Target, a Sel1 repeat protein from an unclassified Bradyrhizobium (possibly a single domain): MFNPDVERLLAAARANNGEAQYTLGLAYLNGDGLPKSHVEAYFWLTVCSETKGVFWSPPPDELAGDAVLAITDCAVLHDTLNRAILWIANHGMPIQGDY

Starting design, a 94-residue minibinder: SKKKLRKLKKKLEDKLKEYKGLDPEANKEADKSLKKLQKEEKEVKEEMEEAIEEDDEEELKETEKDIKALIRNVKLNIRLGKYIIKKEELEKQQ

Here is the predicted structure of the unmutated complex.
């Protein structure tokens, strides 16, 4: 079934919106509207944790740690971190604002 | 100013190779090293702003961009190491 809220969320996160990335990370962590993925949660929460001047509760670095606890393969952890670092290098710091 | 930036970049690259993620003492020392390197980066940036000479301005800006990226890389690797250490401690409690 098509879910336009999920599609809008994905598009905004890919456009480097920090609010969307936080929400997307939570959705992956909980399997909310998307198949659960601790890898994708770790990725998006790490990316959005670099947003300046924003206070999220819970903090995204804390939630990223929750995702890491559920990932057993250390190679997957390092690969996912490198994906996040590359994302930030290519797209810059996440932007703030509503989507 | 070029020489200082190249030296700082090498320090950051070496620190990144040293990082283990599973060693609490290495993690704590990496935090101290990161703070020191961040201070050095700020000092070099201020020197660049005060004494920029024409021919090197673009190269210095690119090097500063690289240094910022390396600092972030080191920071995030240290953070992963802390998560892994916590994960292993929780597994021991079970």
């Amino acid at each position: 079934m098509f879910n336009p809220d999920v599609e809008r969320l994905l598009a905004a996160a890919r456009a480097n919106n920090g609010e969307a990335q936080y929400t997307l990370g939570l959705a992956y962590l909980n399997g909310d509207g998307l198949p659960k993925s601790h890898v994708e949660a770790y990725f998006w929460l790490t990316v959005c944790s670099e947003t300046k001047g924003v206070f999220w509760s819970p903090p995204p670095d804390e939630l990223a740690g929750d995702a890491v606890l559920a990932i057993t393969d250390c190679a997957v952890l390092h690969d996912t971190l490198n994906r996040a670092i590359l994302w930030i290098a290519n797209h810059g710091m996440p932007i703030q604002g509503d989507y | 100013s070029k020489k200082k930036l190249r030296k700082l970049k090498k320090k950051l690259e070496d620190k990144l190779k040293e990082y283990k993620g599973l060693d609490p003492e290495a993690n704590k020392e990496a935090d101290k090293s990161l703070k020191k390197l961040q201070k050095e980066e700020k000092e070099v940036k201020e020197e660049m702003e005060e004494a920029i000479e024409e021919d090197d301005e673009e190269e210095l800006k690119e090097t500063e961009k690289d240094i910022k990226a390396l600092i972030r890389n080191v920071k995030l690797n240290i953070r992963l190491g802390k998560y892994i250490i916590k994960k292993e401690e929780l597994e021991k409690q079970q």

The site was mostly helical, with a hydrophobic patch (target Val68, Leu69, Leu77, Leu81 and Ile85) bordered by target His78 and the acidic Glu50 and Asp61. The binder met it with helix 3, using positions 72 to 90. All structures and binding outcomes here were computer predictions, not measurements. Each mutant was built on and compared with the baseline, the best design up to that point.

With Asn73Asp, Lys75Leu, Arg79Asp and Leu80Gly, the binder was predicted to bind far less avidly, and no reliable pose emerged. Binder Lys75 and Arg79 had formed salt bridges with target Glu50, while Leu80 had sat in the hydrophobic patch. Adding negative charge near an acidic surface and removing a packed side chain may both have hurt.

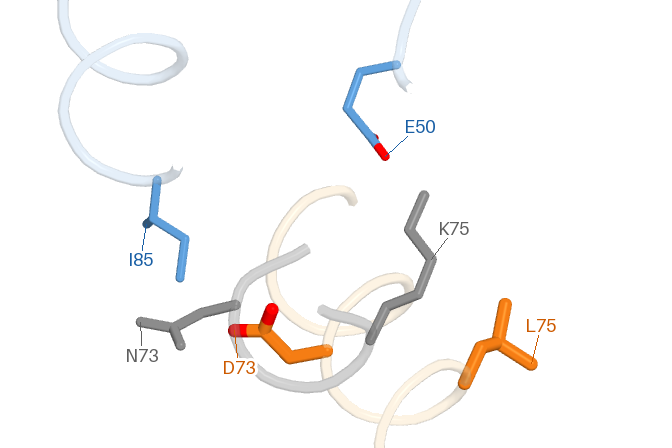
Lys75Leu and Asn73Asp overlaid on the baseline pose, with old side chains gray, new ones orange, and target Glu50 and Ile85 blue. The close-ups each come from a single predicted structure, whose polar contacts are dashed; some don't hold up in repeat predictions, and the text doesn't count them.

Leu76Val, Arg79Lys, Leu80Ile and Lys87Gln together seemed strongly unfavorable to modelled binding, leaving the pose uncertain. Binder Arg79 had reached target Ser49, Glu50 and Asp61, a network that lysine may not reproduce. The β-branched replacements may also have suited the helix less than leucine did.

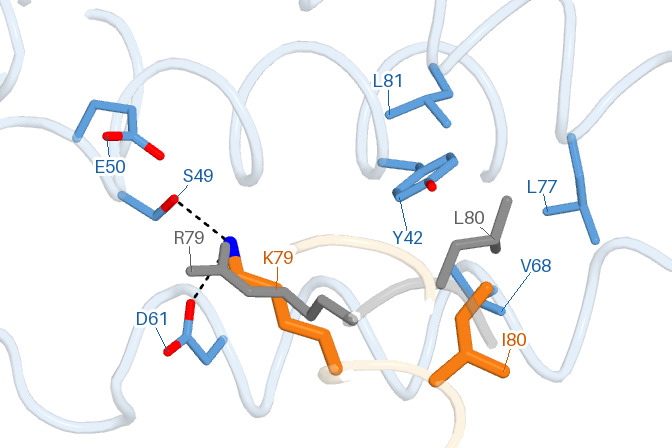
Arg79Lys and Leu80Ile with target Ser49, Glu50, Asp61, Val68, Leu77 and Leu81.

Introducing Arg72Pro, Leu80Met and Tyr83Phe sharply lowered predicted affinity, and the binder could not be placed reliably. Proline removed a salt bridge to target Glu50 and probably disturbed helix 3, while phenylalanine lacked the hydroxyl that had bonded to the backbone of target Asp61.

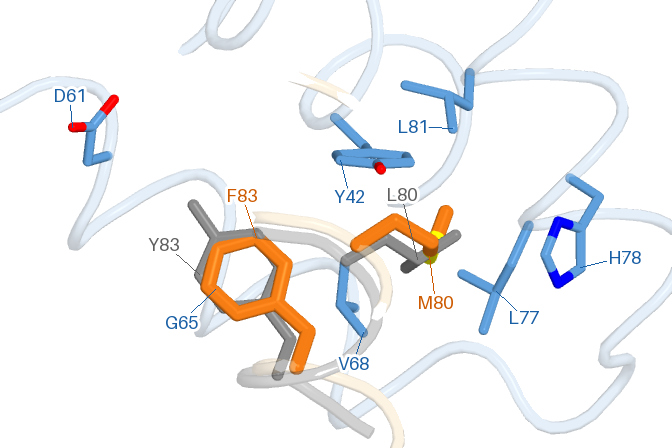
Tyr83Phe and Leu80Met near target Asp61, Gly65, Val68 and Leu77.

The mutant carrying Arg72Ile, Asn77His, Leu80Arg and Lys87Arg was computed to be far looser than the baseline, with no settled pose. Binder Leu80 had nestled among target Val68, Leu77, His78 and Leu81, where burying a charge was probably costly.

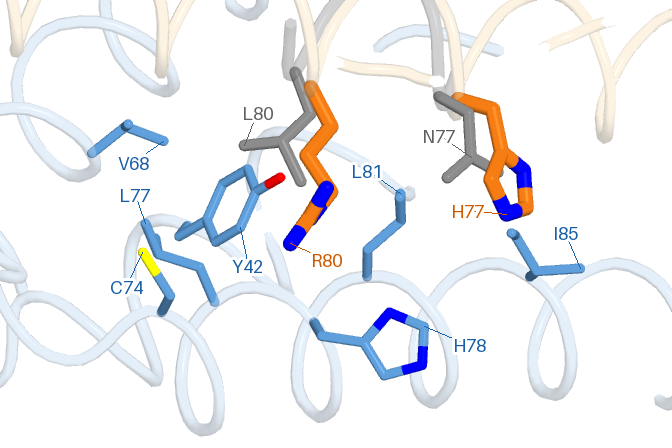
Leu80Arg and Asn77His near target Val68, Leu77, His78 and Leu81.

With Leu80Ile, Ile84Phe and Lys87Ile, the binder was expected to bind much less avidly, and its placement was unclear. Binder Leu80 and Ile84 had both touched target Leu77, and Lys87 had bonded to the backbone of target Ile71. All three replacements were hydrophobic, suggesting that this property alone was insufficient.

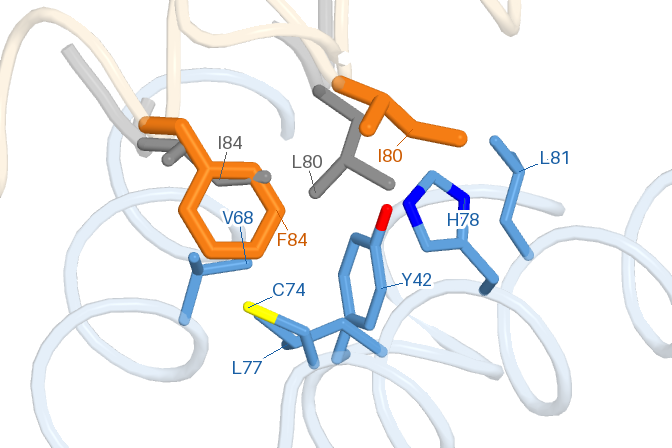
Leu80Ile and Ile84Phe overlaid on the baseline pose, with target Cys74, Leu77 and Leu81.

Placed in the baseline, Arg72Lys, Arg79Glu and Tyr83Phe appeared highly unfavorable to predicted binding. No dependable pose resulted. Both binder arginines had paired with target Glu50, so reversing the charge at position 79 plausibly turned attraction into repulsion.

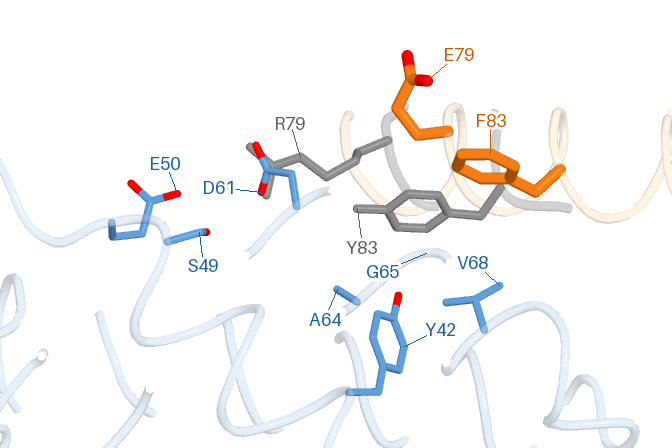
Tyr83Phe and Arg79Glu beside target Ser49, Glu50, Asp61 and Gly65.

Introducing Arg72Glu, Leu76Glu, Leu80Asn and Leu90Phe greatly reduced computed affinity and left the complex unresolved. An acid replaced a partner of target Glu50, and polar groups replaced the two leucines on target Leu81, probably harming both charge pairing and packing.

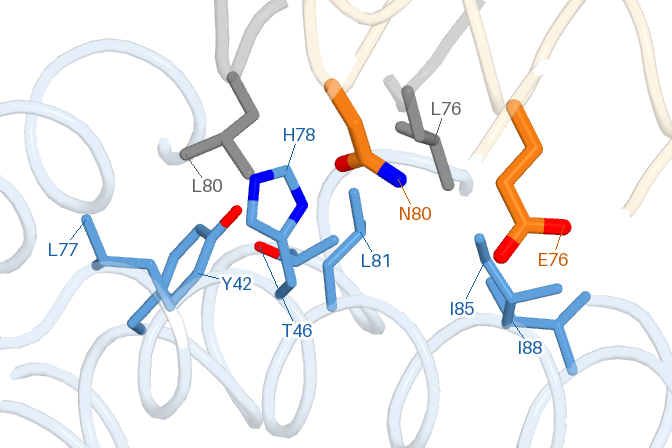
Leu80Asn and Leu76Glu overlaid on the baseline pose, with target Thr46, Leu77 and Leu81.

The mutant with Tyr83Leu, Ile84Lys, Lys87Phe and Leu90Glu was predicted to be much looser, without a credible pose. Binder Ile84 and Leu90 had rested on target Leu77 and Leu69, likely poor neighbors for charges, and two hydrogen-bonding side chains were also gone. The starting design remained the baseline.

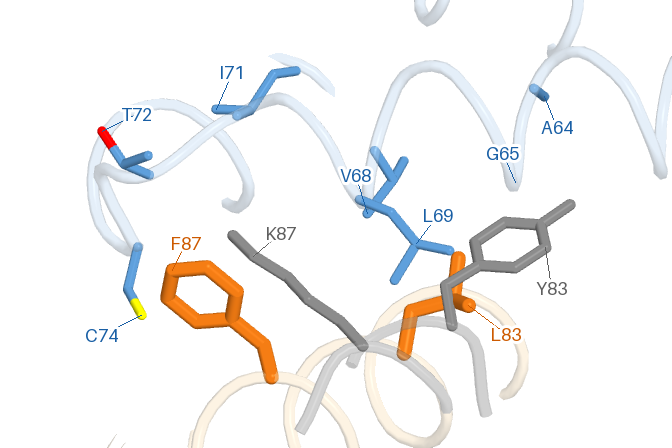
Tyr83Leu and Lys87Phe with target Gly65, Val68, Leu69 and Ile71.

With Lys17Glu, Glu29Tyr, Tyr83His and Ile84Val, the binder was predicted to bind more avidly, and all four edits entered the baseline. Like tyrosine, His83 bonded to the backbone of target Asp61, but it added a second hydrogen bond to that residue, a possible source of the gain. The smaller Val84 only grazed target Val68 and Leu77, and binder Leu22 replaced Leu80 against target His78. Binder positions 17 and 29 made no steady contact before or after.

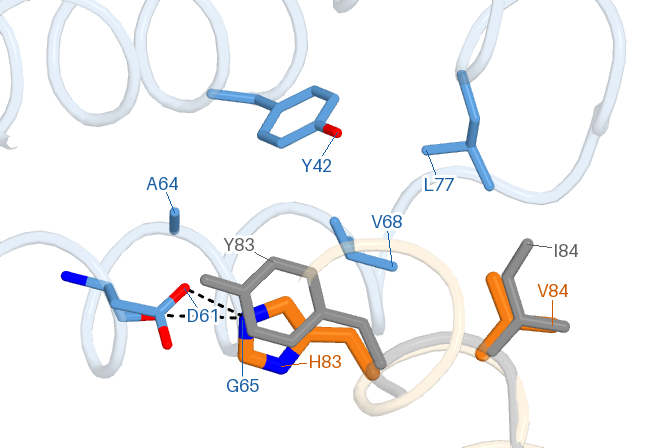
Tyr83His and Ile84Val with target Asp61, Gly65, Val68 and Leu77.

In this baseline, Tyr29Glu, Arg79Gln and His83Gly seemed very unfavorable to modelled binding, and the pose became indeterminate. Binder Arg79 had formed salt bridges with target Glu50 and Asp61, and His83 had also held the latter. Glutamine and glycine probably left this acidic edge poorly matched.

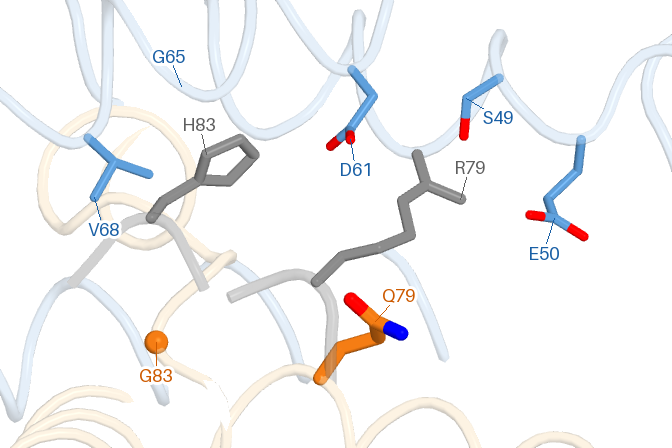
His83Gly and Arg79Gln overlaid on the baseline pose, with target Ser49, Glu50 and Asp61.

Introducing Arg72Lys, Leu76Met and His83Phe lowered predicted affinity steeply. Lys72 kept the salt bridge to target Glu50 but lost packing against target Ile88, and Met76 touched more of the target than leucine had. Phe83 still lay on target Gly65 and Val68 but made neither hydrogen bond to Asp61, suggesting that a ring alone was not enough.

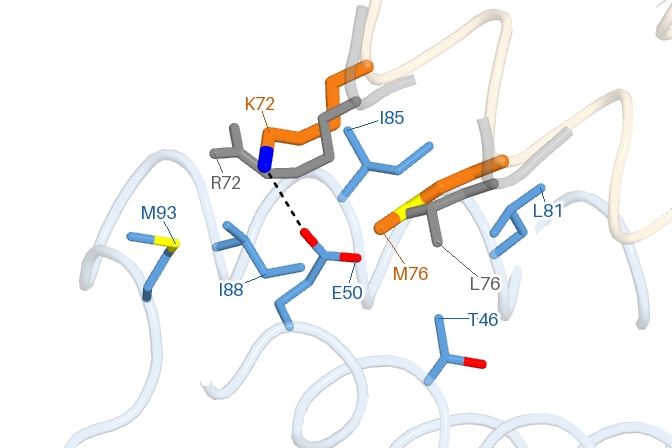
Leu76Met and Arg72Lys with target Thr46, Glu50, Leu81, Ile85 and Ile88.

The Leu22Gln, Leu76Val and Lys87Met mutant was computed to be far looser than the baseline and had no trustworthy pose. Binder Leu22, in a loop, had touched target His78, and Leu76 had contacted target Thr46 and Leu81, which the shorter valine may have failed to reach.

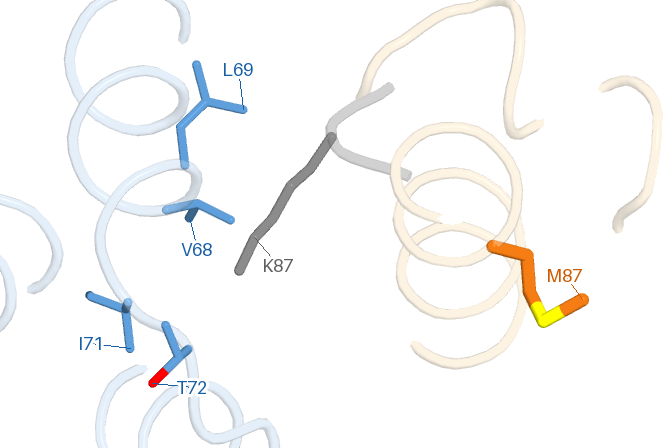
Lys87Met overlaid on the baseline pose, with target Val68, Leu69, Ile71 and Thr72.

With Leu22Tyr, Leu76Phe, Asn77Tyr and Lys87Met, the binder was expected to bind far less avidly. Three aromatic rings replaced smaller side chains near target Thr46, His78 and Leu81. Crowding was plausible, but no reliable pose was available to confirm it.

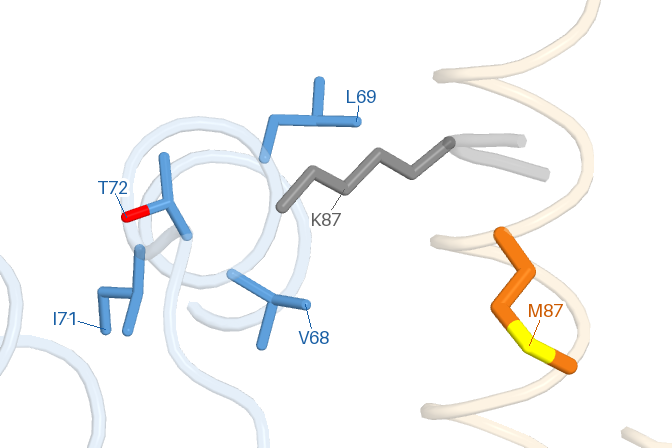
Lys87Met from this mutant on the baseline pose, beside target Val68, Leu69, Ile71 and Thr72.

Val84Ile, Lys86Arg and Glu88Val appeared strongly favorable to predicted binding and were carried forward. The restored Ile84 packed against target Cys74 and Leu77, perhaps filling space that valine had left, while binder positions 86 and 88 still had no steady contact. Binder Asn27 gained a hydrogen bond to target His78, and Tyr29 settled onto target Cys74 and Ala75. Binder Leu22 and Leu76 lost contact with target His78 and Leu81, respectively. No single edit could be credited.

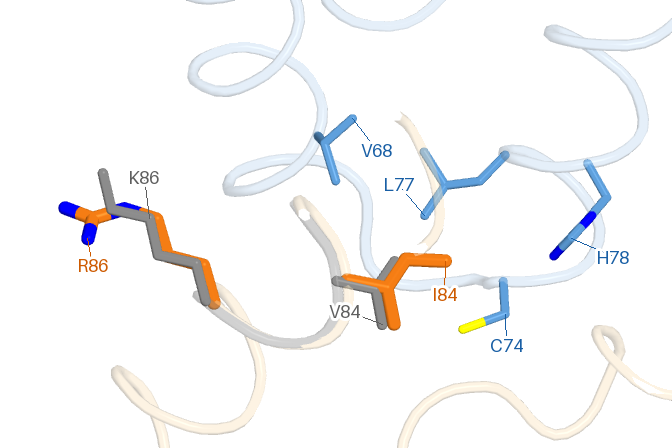
Val84Ile and Lys86Arg with target Val68, Cys74, Leu77 and His78.

Introducing Tyr19Phe, Asn27His, Leu80Met and Leu90Ala lowered computed affinity. His27 lost the hydrogen bond to target His78, and Ala90 no longer reached target Leu69. Met80 kept target Leu77 and Leu81 but traded Val68 and His78 for Tyr42. Binder Tyr29 and Ile84 also lost packing, which a new bond from Lys87 to the backbone of target Leu69 apparently did not offset.

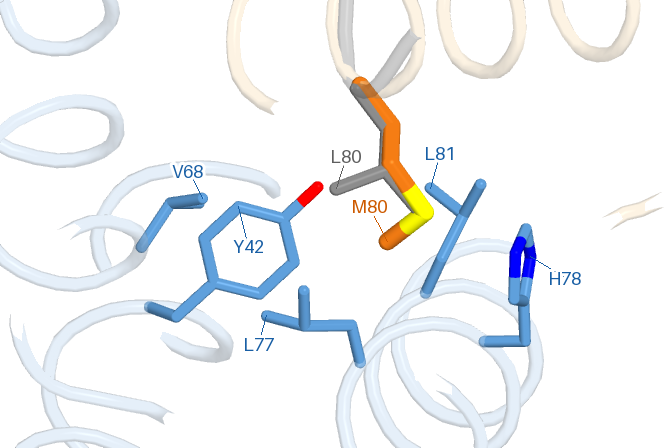
Leu80Met among target Tyr42, Val68, Leu77, His78 and Leu81.

The mutant bearing Ser33Leu, Leu76Gln, Leu80Asn and Lys87Phe was predicted to be much looser and could not be positioned with confidence. Amides replaced the leucines facing target Thr46 and the hydrophobic patch, probably weakening the center of the interface.

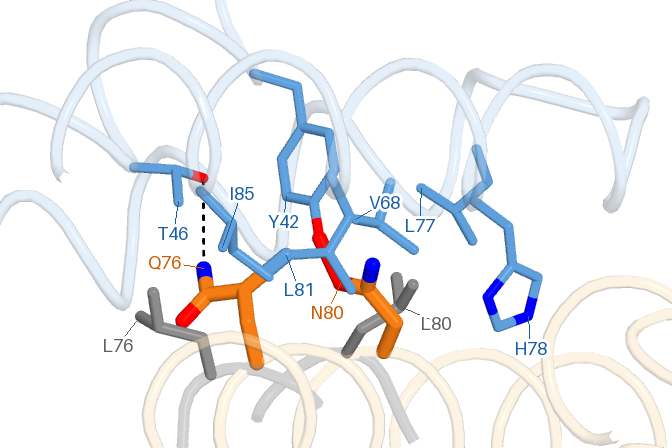
Leu80Asn and Leu76Gln near target Thr46, Val68, Leu77 and Leu81.

With Ala30Gly, Glu47Gln and Lys87Met, the binder was predicted to bind much as before, and the baseline was retained. Met87 kept target Leu69 and gained Thr72, giving up Val68 and the backbone bond to Ile71. Binder position 30 still only brushed target His78, position 47 made no steady contact, and Asn27 lost its hydrogen bond. Both bonds thus seemed dispensable here, and the earlier losses involving Lys87Met may have arisen from the accompanying edits.

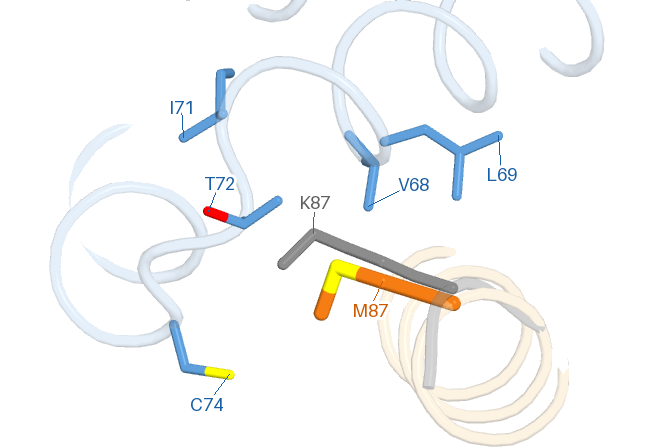
Lys87Met with target Val68, Leu69, Ile71, Thr72 and Cys74.

Tyr29Gln, Arg72Lys, Leu80Arg and Lys87Gln seemed severely unfavorable to modelled binding, giving no clear pose. The mutant lost the ring that had covered target Cys74, Ala75 and His78 and again offered a charge to the hydrophobic patch, either of which could have contributed.

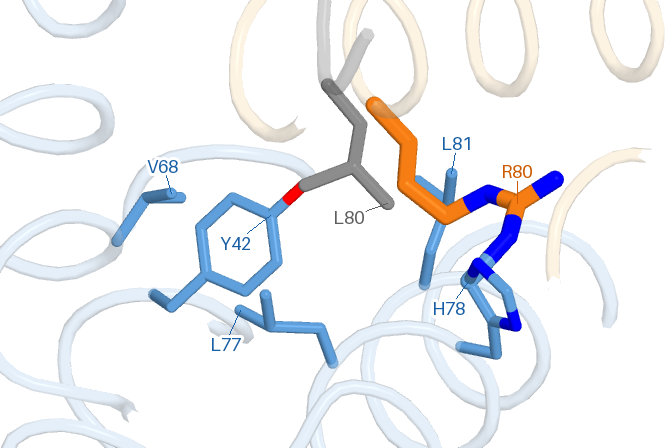
Leu80Arg among target Tyr42, Val68, Leu77, His78 and Leu81.

The best design carried Lys17Glu, Glu29Tyr, Tyr83His, Lys86Arg and Glu88Val. It had a confidently modelled interface and was predicted to bind far better than the starting design.

Final design: SKKKLRKLKKKLEDKLEEYKGLDPEANKYADKSLKKLQKEEKEVKEEMEEAIEEDDEEELKETEKDIKALIRNVKLNIRLGKHIIRKVELEKQQ

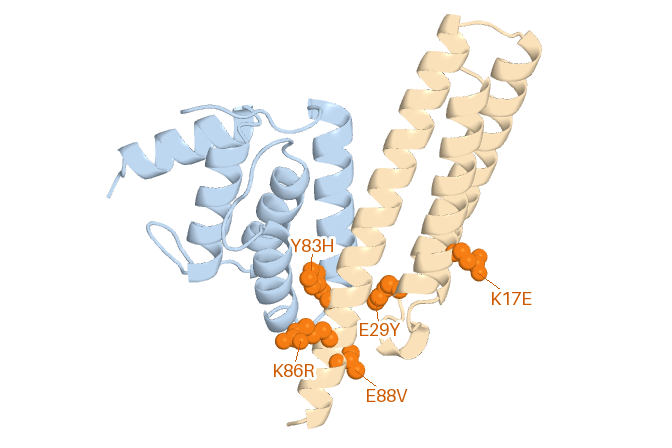
The whole final complex, with the target pale blue, the binder pale orange and side chains that differ from the start as orange spheres.

Overall, the predictions favored a helix with aliphatic side chains at the center of the interface: binder Leu76 on target Thr46, Leu80 among target Val68, Leu77, His78 and Leu81, and Ile84 on target Cys74 and Leu77. At the acidic edge they favored binder Arg72 and Arg79 near target Glu50, and a hydrogen-bonding His83 at target Asp61. Binder Asn27 and Tyr29 covered the area around target His78, Leu90 met target Leu69, and binder position 87 accepted lysine or methionine.

The predictions disfavored acids facing target Glu50, polar or charged groups on the hydrophobic patch, and side chains unable to hydrogen-bond at binder position 83. Every mutant that replaced binder Arg72, Leu76, Arg79 or Leu80 fared worse, even with a similar residue. Because edits always came in groups, these preferences remained inferences.